# Edits to an antibody Fv against Ras and Rab interactor 2

The target is the Ras-associating domain of human Ras and Rab interactor 2: FQNYLRVAFQEVNSGCTGKTLLVRPYITTEDVCQICAEKFKVGDPEEYSLFLFVDETWQQLAEDTYPQKIKAELHSRPQPHIFHFVYKRIKN

The starting Fv has a heavy chain (HC) and a light chain (LC), each numbered sequentially: VH: QVQLQESGAGLVKPSETLSLTCGVAGGSISKYDWSWIRQPPGKGLEWIGEILYLGLTNYNPSLKSRVTISVDTSKSQFSLKLSSVTAADTAVYYCAREATFATGFALLEYWGQGTLVTVSS VL: DIQMTQSPSILSASVGDRVTITCRASQSIGHGLAWYQQKPGKAPTLVIYDASTLHSGVPSRFSGTESGTEFTLTISSLQPDDFATYYCQQVKDTPFTFGQGTKLEIK

Folding the sequences together gives this model.
């Protein structure tokens, strides 16, 4: 498995910032959110979550999910699927 | 197979806006990540920015206040605007599609042929 | 920003030579490095990604290795088609910066 996870950080009043995180294969969504809160210096991390955008839909990822496993499953599909992990505020 | 072609004015006056369009043939435009790259004559490559499938943009901080990248799905095109140009913006400009086999990495798999834009002083 | 320092700037070699081009990152980028080949008047083409994985259709004489923040592109037996300019690019964090390039010329 690759030990990278690219995350887009979406701010309310600005564009996005992309970071590629060096992560272990078994990292949880909760751990990724903690890393994102530190890297992007958010002051209210409880208001943010990691989201998956795939197949023109958004999904908020539960804290006990594994983004690297999700990435591997998406790459294994017979057809290419473009997807993005986005760290953003929970409310729209 | 996807084919990319840059188009736009090859000569731009200082202080004006450079405007380029990348036409996309042989594939959908709205389901991929797209990039712009430039190369001043005789010099190296510089990443300008990208627009992701979901519509988010990432710009080189050195250009951020002057750059806009957008997609027009109805015309199968994406575009670059660079405002307030100077002679330093003279370069060959390339559009590119990011690789699908490594989503999450900005790997530039398909490139346009490039178009020279000269900023006259 | 992550700086990529590429060396040498110019490399003269003959067909059949083994050549090595080096790129150093200003900080850790893990495996987040790509190599591109560019011929005069043409767009770059992807050669290697993830530091060592050959892109589809790239001859096996090309290889990539890494040690810490130092990355190496090797051509084991140079062919006429390999004379070009080579660029590394870090793909870890935006802006995705390139090295300054290495021009590989016929000796």
């Amino acid at each position: 498995f690759q030990n990278y996870l690219r995350v887009a950080f979406q701010e309310v009043n600005s564009g996005c910032t992309g970071k590629t995180l060096l992560v272990r294969p078994y990292i949880t969504t909760e751990d990724v959110c903690q890393i994102c809160a530190e890297k992007f210096k958010v002051g209210d991390p409880e208001e943010y979550s990691l989201f998956l955008f795939v197949d023109e839909t958004w999904q908020q990822l539960a804290e006990d999910t594994y983004p690297q496993k999700i990435k591997a499953e998406l790459h294994s599909r017979p057809q290419p699927h473009i997807f993005h992990f986005v760290y953003k505020r929970i409310k729209n | 197979q996807v084919q990319l072609q840059e188009s736009g004015a090859g000569l731009v006056k200082p202080s004006e806006t450079l405007s380029l369009t990348c036409g996309v043939a042989g594939g959908s435009i709205s389901k991929y990540d797209w990039s712009w790259i430039r190369q001043p004559p005789g010099k190296g490559l510089e990443w300008i920015g990208e627009i992701l499938y979901l519509g988010l943009t990432n710009y080189n901080p050195s250009l951020k206040s002057r750059v806009t990248i957008s997609v027009d799905t109805s015309k199968s095109q994406f575009s670059l605007k660079l405002s307030s140009v100077t002679a330093a913006d003279t370069a060959v400009y390339y559009c590119a599609r990011e690789a699908t086999f490594a989503t999450g990495f900005a790997l530039l798999e398909y490139w346009g042929q490039g178009t020279l834009v000269t900023v006259s002083s | 920003d992550i700086q990529m320092t590429q060396s040498p700037s110019i490399l003269s070699a003959s067909v059949g030579d083994r050549v090595t081009i080096t790129c150093r990152a200003s900080q850790s980028i893990g495996h987040g490095l790509a190599w591109y080949q560019q011929k005069p008047g043409k767009a770059p083409t992807l050669v290697i990604y993830d530091a060592s994985t050959l892109h589809s259709g790239v001859p096996s004489r090309f290889s990539g290795t890494e040690s810490g923040t130092e990355f190496t592109l090797t051509i084991s037996s140079l062919q006429p088609d390999d004379f070009a300019t080579y660029y590394c690019q870090q793909v870890k964090d935006t802006p995705f910066t390139f090295g300054q390039g290495t021009k590989l010329e016929i000796k």

All structures and outcomes here are computed predictions, untested by experiment.

Step 1. With glutamine in place of HC Tyr53 and isoleucine in place of HC Leu56, both in CDR-H2, the design probably scores below the starting Fv, which remains the incumbent. Neither design is placed reliably on the target, so contacts cannot explain the difference.

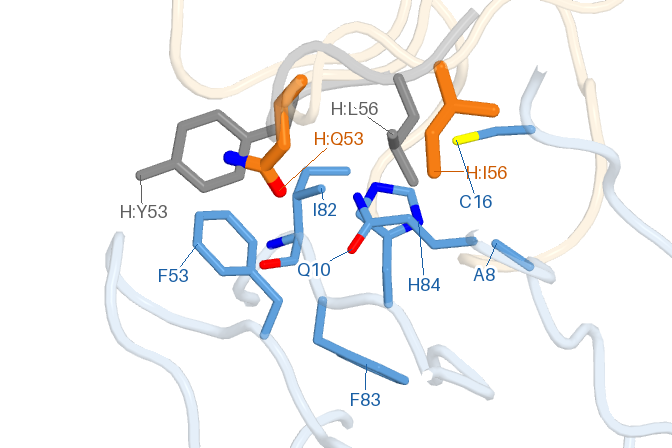
HC Tyr53 to glutamine and HC Leu56 to isoleucine, with old side chains gray, new ones orange and target residues, including Gln10, Phe53 and His84, blue. In every panel, a dashed line is a polar contact in that particular model; the text counts only contacts that most of the models share.

Step 2. Leucine in place of HC Tyr53, with isoleucine in place of HC Thr57, scores below the incumbent. CDR-H2 loses an aromatic ring and its hydroxyls at these sites, but the binding mode stays uncertain and neither edit can be singled out.

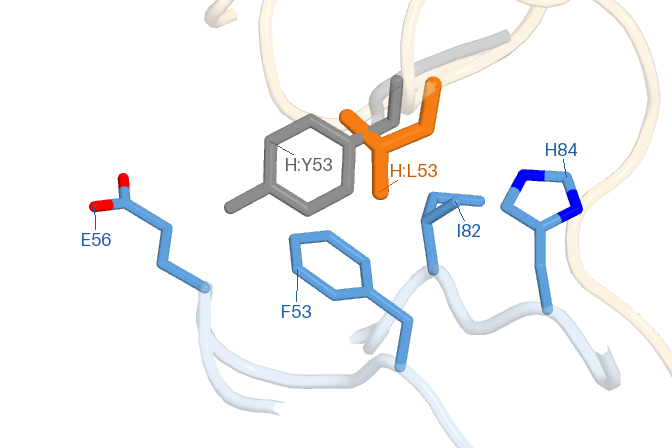
HC Tyr53 to leucine, with target Phe53, Glu56, Ile82 and His84.

Step 3. Serine in place of HC Thr103 probably scores below the incumbent. This CDR-H3 edit keeps the hydroxyl and removes a methyl group, with no dependable interface to interpret.

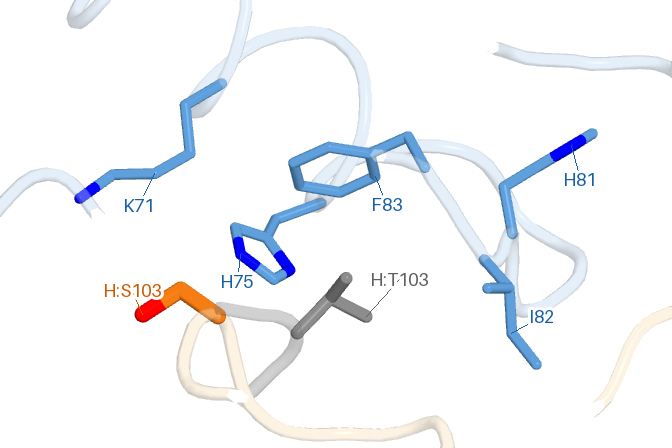
HC Thr103 to serine, with target His75, His81 and Phe83.

Step 4. A design with leucine in place of LC His31 likely scores below the incumbent. A polar ring in CDR-L1 becomes aliphatic, and the Fv's placement remains unresolved.

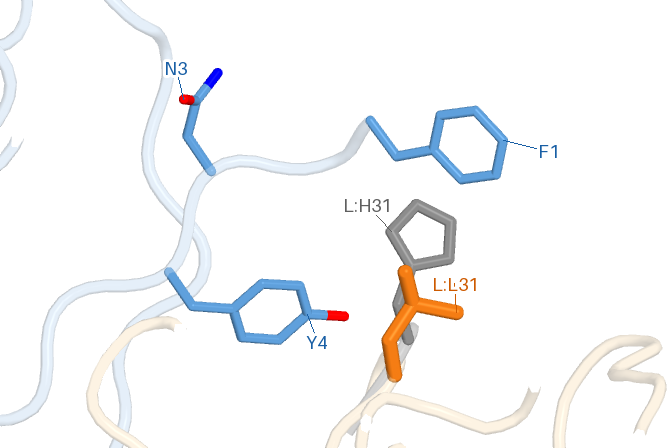
LC His31 to leucine, with target Phe1, Asn3 and Tyr4.

Step 5. Serine in place of HC Phe105 scores about level with the incumbent and is not kept. Removing this CDR-H3 ring makes little difference in a design that has no settled position on the target.

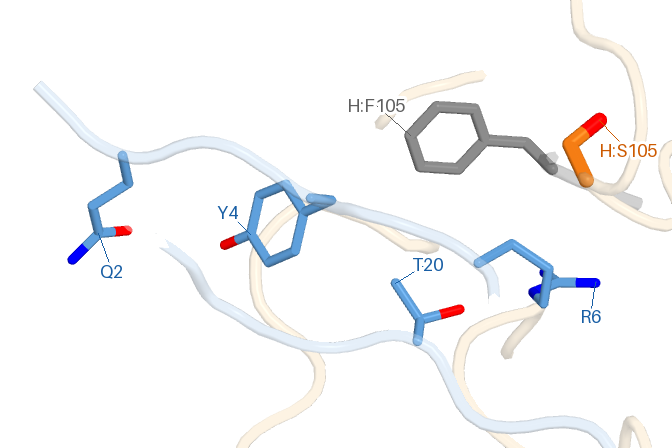
HC Phe105 to serine, with target Tyr4, Arg6 and Thr20.

Step 6. With valine in place of LC Asp93, the Fv scores below the incumbent. CDR-L3 loses a negative charge, but the docking is too uncertain to identify a lost partner.

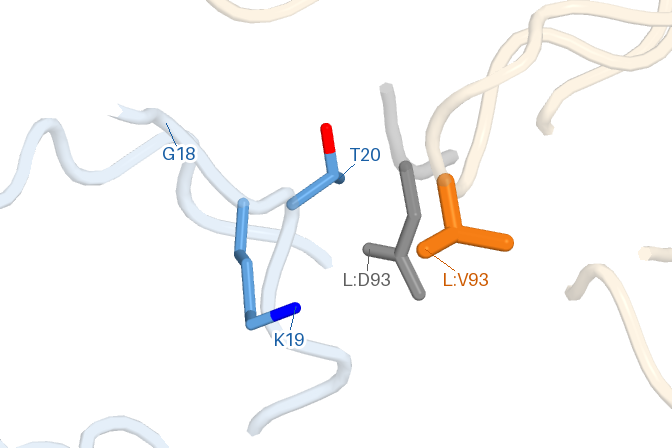
LC Asp93 to valine, with target Gly18, Lys19 and Thr20.

Step 7. Aspartate in place of HC Phe105 scores below the incumbent. Since serine is tolerated here, the added charge may matter more than the missing ring, although no reliable structure supports that reading.

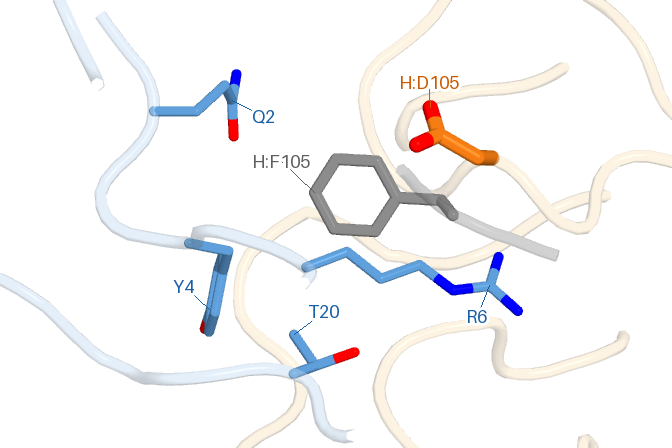
HC Phe105 to aspartate, with target Tyr4, Arg6 and Thr20.

Step 8. Serine in place of HC Leu54, with phenylalanine in place of LC Gly32, scores far above the incumbent, and both edits are carried forward. The Fv now adopts a defined position. In CDR-H2, HC Ser54 rests against target Phe53 and Trp58, while in CDR-L1, LC Phe32 meets target Tyr4 and Thr20, all of them strand residues. The new ring plausibly supplies packing surface that glycine lacks, and the smaller serine may fit more easily beside the target's aromatics. Their separate contributions are unknown.

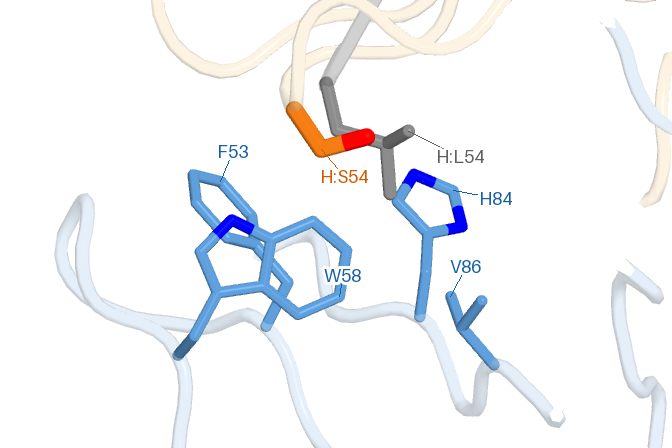
HC Leu54 to serine, with target Phe53, Trp58, His84 and Val86.

Step 9. Valine in place of HC Ala106 scores on a par with the new incumbent and is not adopted. The CDR-H3 alanine has no consistent target contact, and valine only grazes target Arg6. Elsewhere, hydrogen bonds form to target Ser14 and His81, while HC Leu56 leaves target Trp58 and HC Phe105 leaves target Arg6. These shifts may cancel.

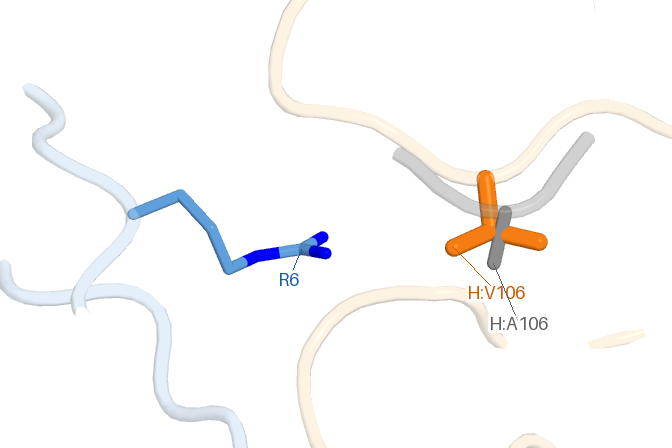
HC Ala106 to valine, with target Arg6.

Step 10. With histidine in place of HC Asp33 and valine in place of HC Thr103, the design scores about the same, and the incumbent stays. The CDR-H1 aspartate lies against target Ile82 and hydrogen-bonds to target His84, whereas histidine simply leans on that His84. HC residue 103 exchanges target Phe1 for target His75 and Phe83. A new hydrogen bond from HC Ser54 to target His84 may make up for the lost one.

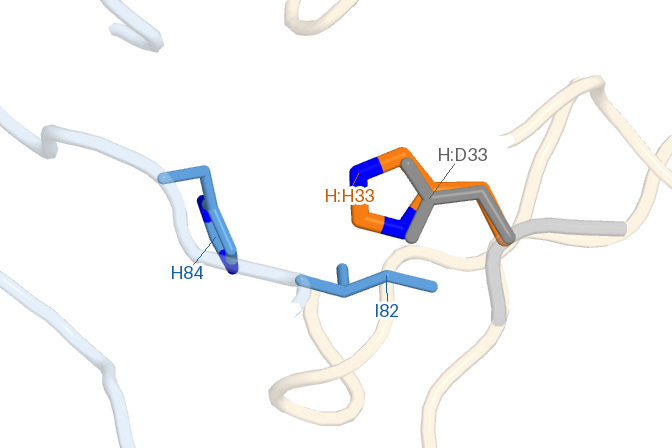
HC Asp33 to histidine, with target Ile82 and His84.

Step 11. Tyrosine in place of LC His31 scores roughly even with the incumbent and is set aside. Histidine touches target Phe1 and Tyr4, and tyrosine retains only the latter, while several HC contacts rearrange. Either ring appears adequate beside target Tyr4.

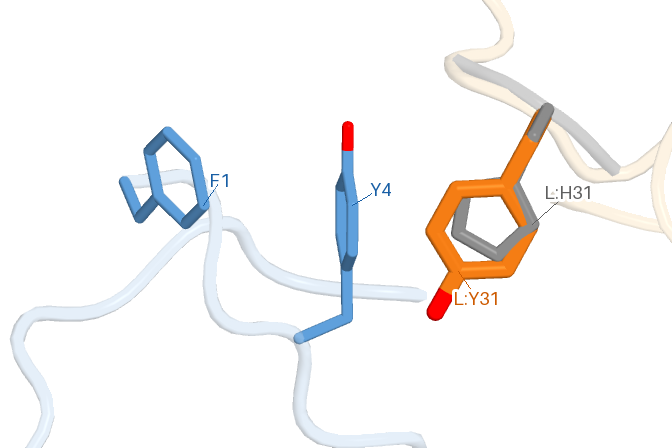
LC His31 to tyrosine, with target Phe1 and Tyr4.

Step 12. Leucine in place of HC Asp33 scores far below the incumbent. Leucine cannot reproduce the aspartate's hydrogen bond to target His84, and the Fv no longer docks reliably. The site seems to need a polar group.

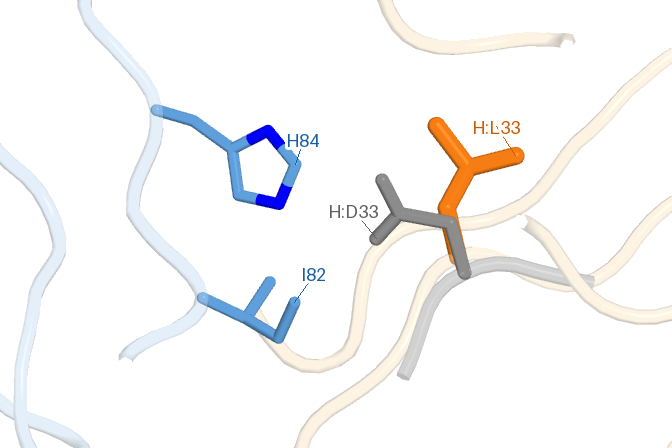
HC Asp33 to leucine, with target Ile82 and His84.

Step 13. With tyrosine in place of HC Asp33, the design also scores far below the incumbent. The defined arrangement at target Ile82 and His84 is again lost. Tyrosine can hydrogen-bond but may be too large. Together with the tolerance of histidine in step 10, this suggests a preference for compact polar side chains.

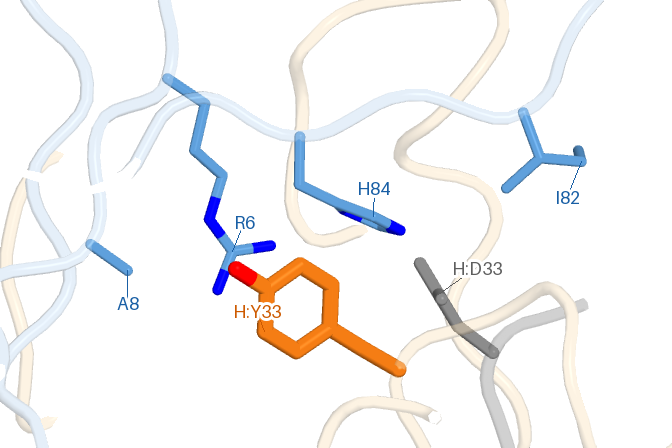
HC Asp33 to tyrosine, with target Arg6, Ile82 and His84.

Step 14. The pairing of serine in place of HC Lys31 and leucine in place of LC Lys92 scores below the incumbent. Either residue at HC position 31 only brushes target Ile82. In CDR-L3, leucine keeps the main-chain hydrogen bonds to target Thr20 but replaces the lysine side chain's hydrogen bond with packing. HC Asp33 and HC Thr100 also lose contact with target Ile82. These losses may outweigh gains that include a salt bridge between HC Lys64 and target Glu11, but neither edit is tested alone.

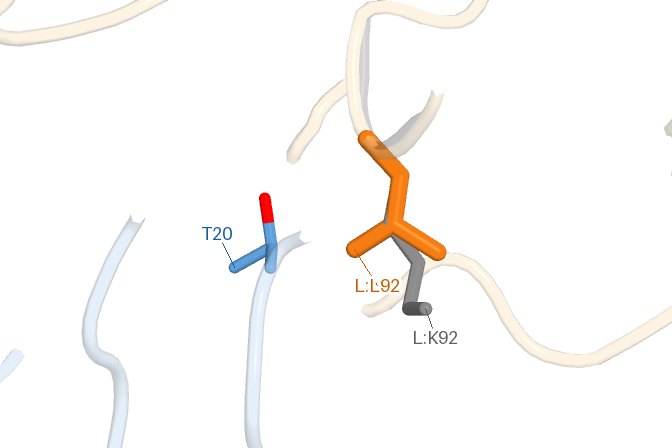
LC Lys92 to leucine, with target Thr20.

Step 15. Serine in place of LC Phe96 scores above the incumbent and is kept. Neither residue at this CDR-L3 position contacts the target consistently, so the effect is presumably indirect. The HC Gly104 backbone gains a hydrogen bond to target Arg6 and HC Phe105 reaches target Lys19, although HC Asp33 slips off target Ile82. Removing the ring may give CDR-H3 room to settle.

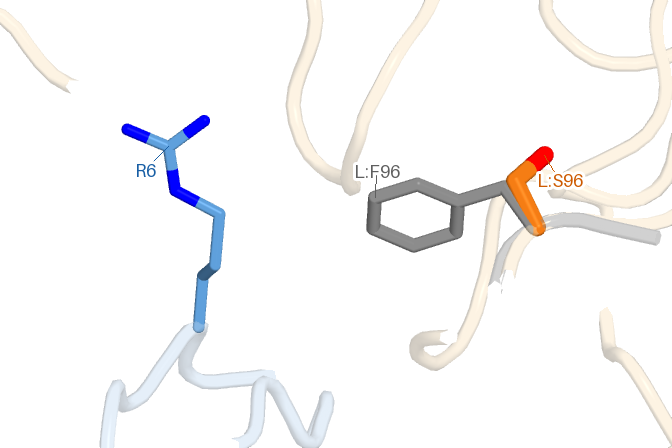
LC Phe96 to serine, with target Arg6.

Step 16. With lysine in place of HC Asn58, the Fv scores about level with the incumbent, which stands. The CDR-H2 asparagine touches target Cys16. The longer lysine also reaches target Gly18, without adding a hydrogen bond.

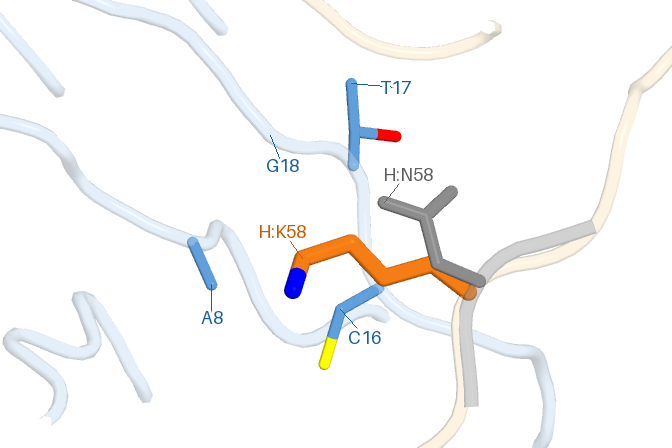
HC Asn58 to lysine, with target Cys16, Thr17 and Gly18.

Step 17. Aspartate in place of HC Asn58 scores slightly above the incumbent and is carried forward. It retains the contact with target Cys16, adds target Thr17 and hydrogen-bonds to the backbone of target Gly18, while LC Thr94 loses its packing against that glycine. A carboxylate is a good acceptor for a backbone NH, which may explain the small gain.

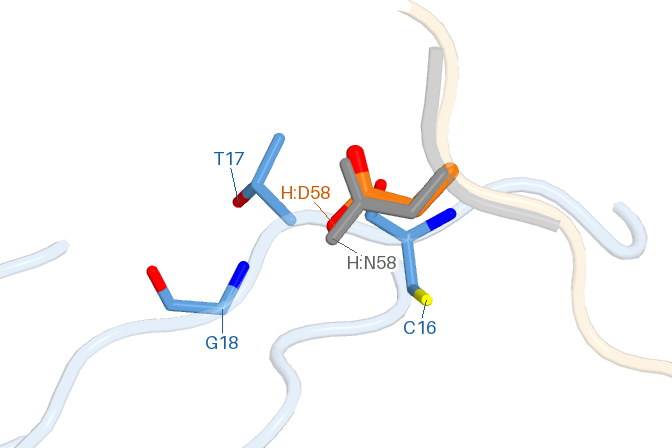
HC Asn58 to aspartate, with target Cys16, Thr17 and Gly18.

Step 18. A design with leucine in place of HC Ser54 and serine in place of HC Phe105 scores below the incumbent. The restored leucine still meets target Phe53 and Trp58 and adds target His84. HC Phe105 lies across target Arg6, Gly18 and Lys19, whereas serine scarcely reaches the arginine. The ring, dispensable in step 5, may matter once the Fv is seated, but the bulkier leucine could equally be responsible.

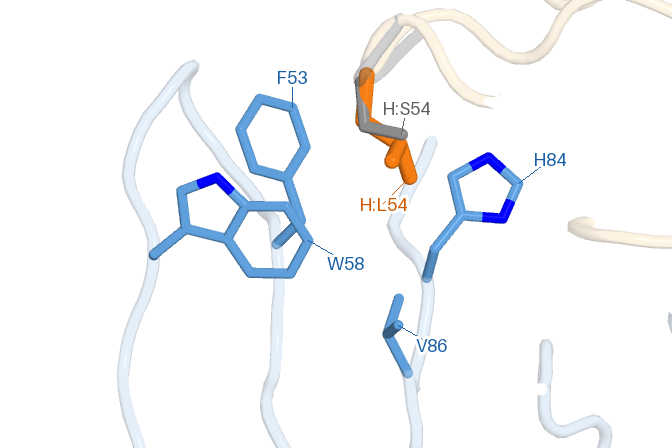
HC Ser54 to leucine, with target Phe53, Trp58, His84 and Val86.

Step 19. Serine in place of HC Thr57 scores much the same as the incumbent and is not kept. Both residues form backbone-to-backbone hydrogen bonds with target Ser14 and Cys16, which evidently do not need the methyl group. Serine adds a hydrogen bond to the target Ser14 backbone, and target Arg6 trades its bond with HC Gly104 for a salt bridge with HC Asp33, to no clear net benefit.

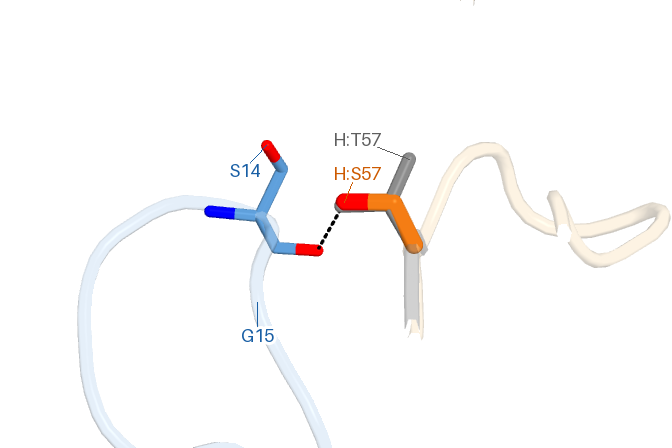
HC Thr57 to serine, with target Ser14 and Gly15.

The best design is the incumbent from step 17, carrying HC Ser54, HC Asp58, LC Phe32 and LC Ser96. It scores far above the start, and its interface is predicted with confidence.

Its sequence is: VH: QVQLQESGAGLVKPSETLSLTCGVAGGSISKYDWSWIRQPPGKGLEWIGEILYSGLTDYNPSLKSRVTISVDTSKSQFSLKLSSVTAADTAVYYCAREATFATGFALLEYWGQGTLVTVSS VL: DIQMTQSPSILSASVGDRVTITCRASQSIGHFLAWYQQKPGKAPTLVIYDASTLHSGVPSRFSGTESGTEFTLTISSLQPDDFATYYCQQVKDTPSTFGQGTKLEIK

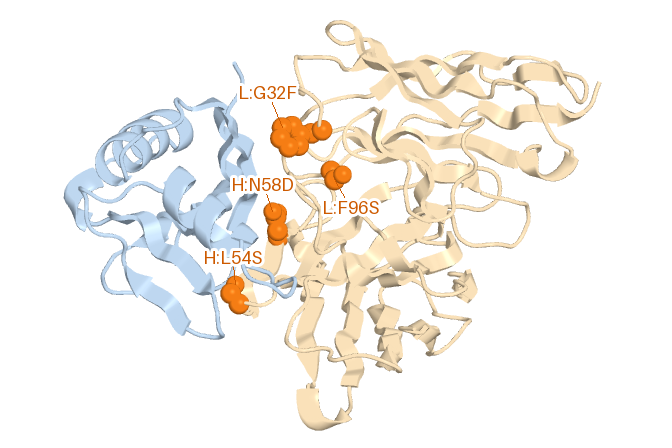
The final complex, with the target pale blue, the Fv pale orange and side chains that differ from the start as orange spheres.

The predictions favor a binder that hydrogen-bonds along the target backbone from Ser14 to Thr20. HC Thr57, LC Thr94 and LC Lys92 provide the main-chain pairing, with serine also acceptable at HC position 57. Acidic side chains suit HC position 58, beside the target Gly18 backbone, and LC position 93, which forms a salt bridge with target Lys19.

Around this stretch, the favored design places rings at LC positions 31 and 32 against target Tyr4, at HC position 105 across target Arg6 and Lys19, and at HC position 53 against target Phe53 and Ile82. HC Leu56 adds aliphatic packing at target Cys16 and Val86. A compact polar residue is preferred at HC position 33, facing target His84, and serine suits LC position 96 and possibly HC position 54. The predictions argue most strongly against leucine or tyrosine at HC position 33. On weaker evidence, they also disfavor aspartate at HC position 105, valine at LC position 93 and removal of the HC Tyr53 ring.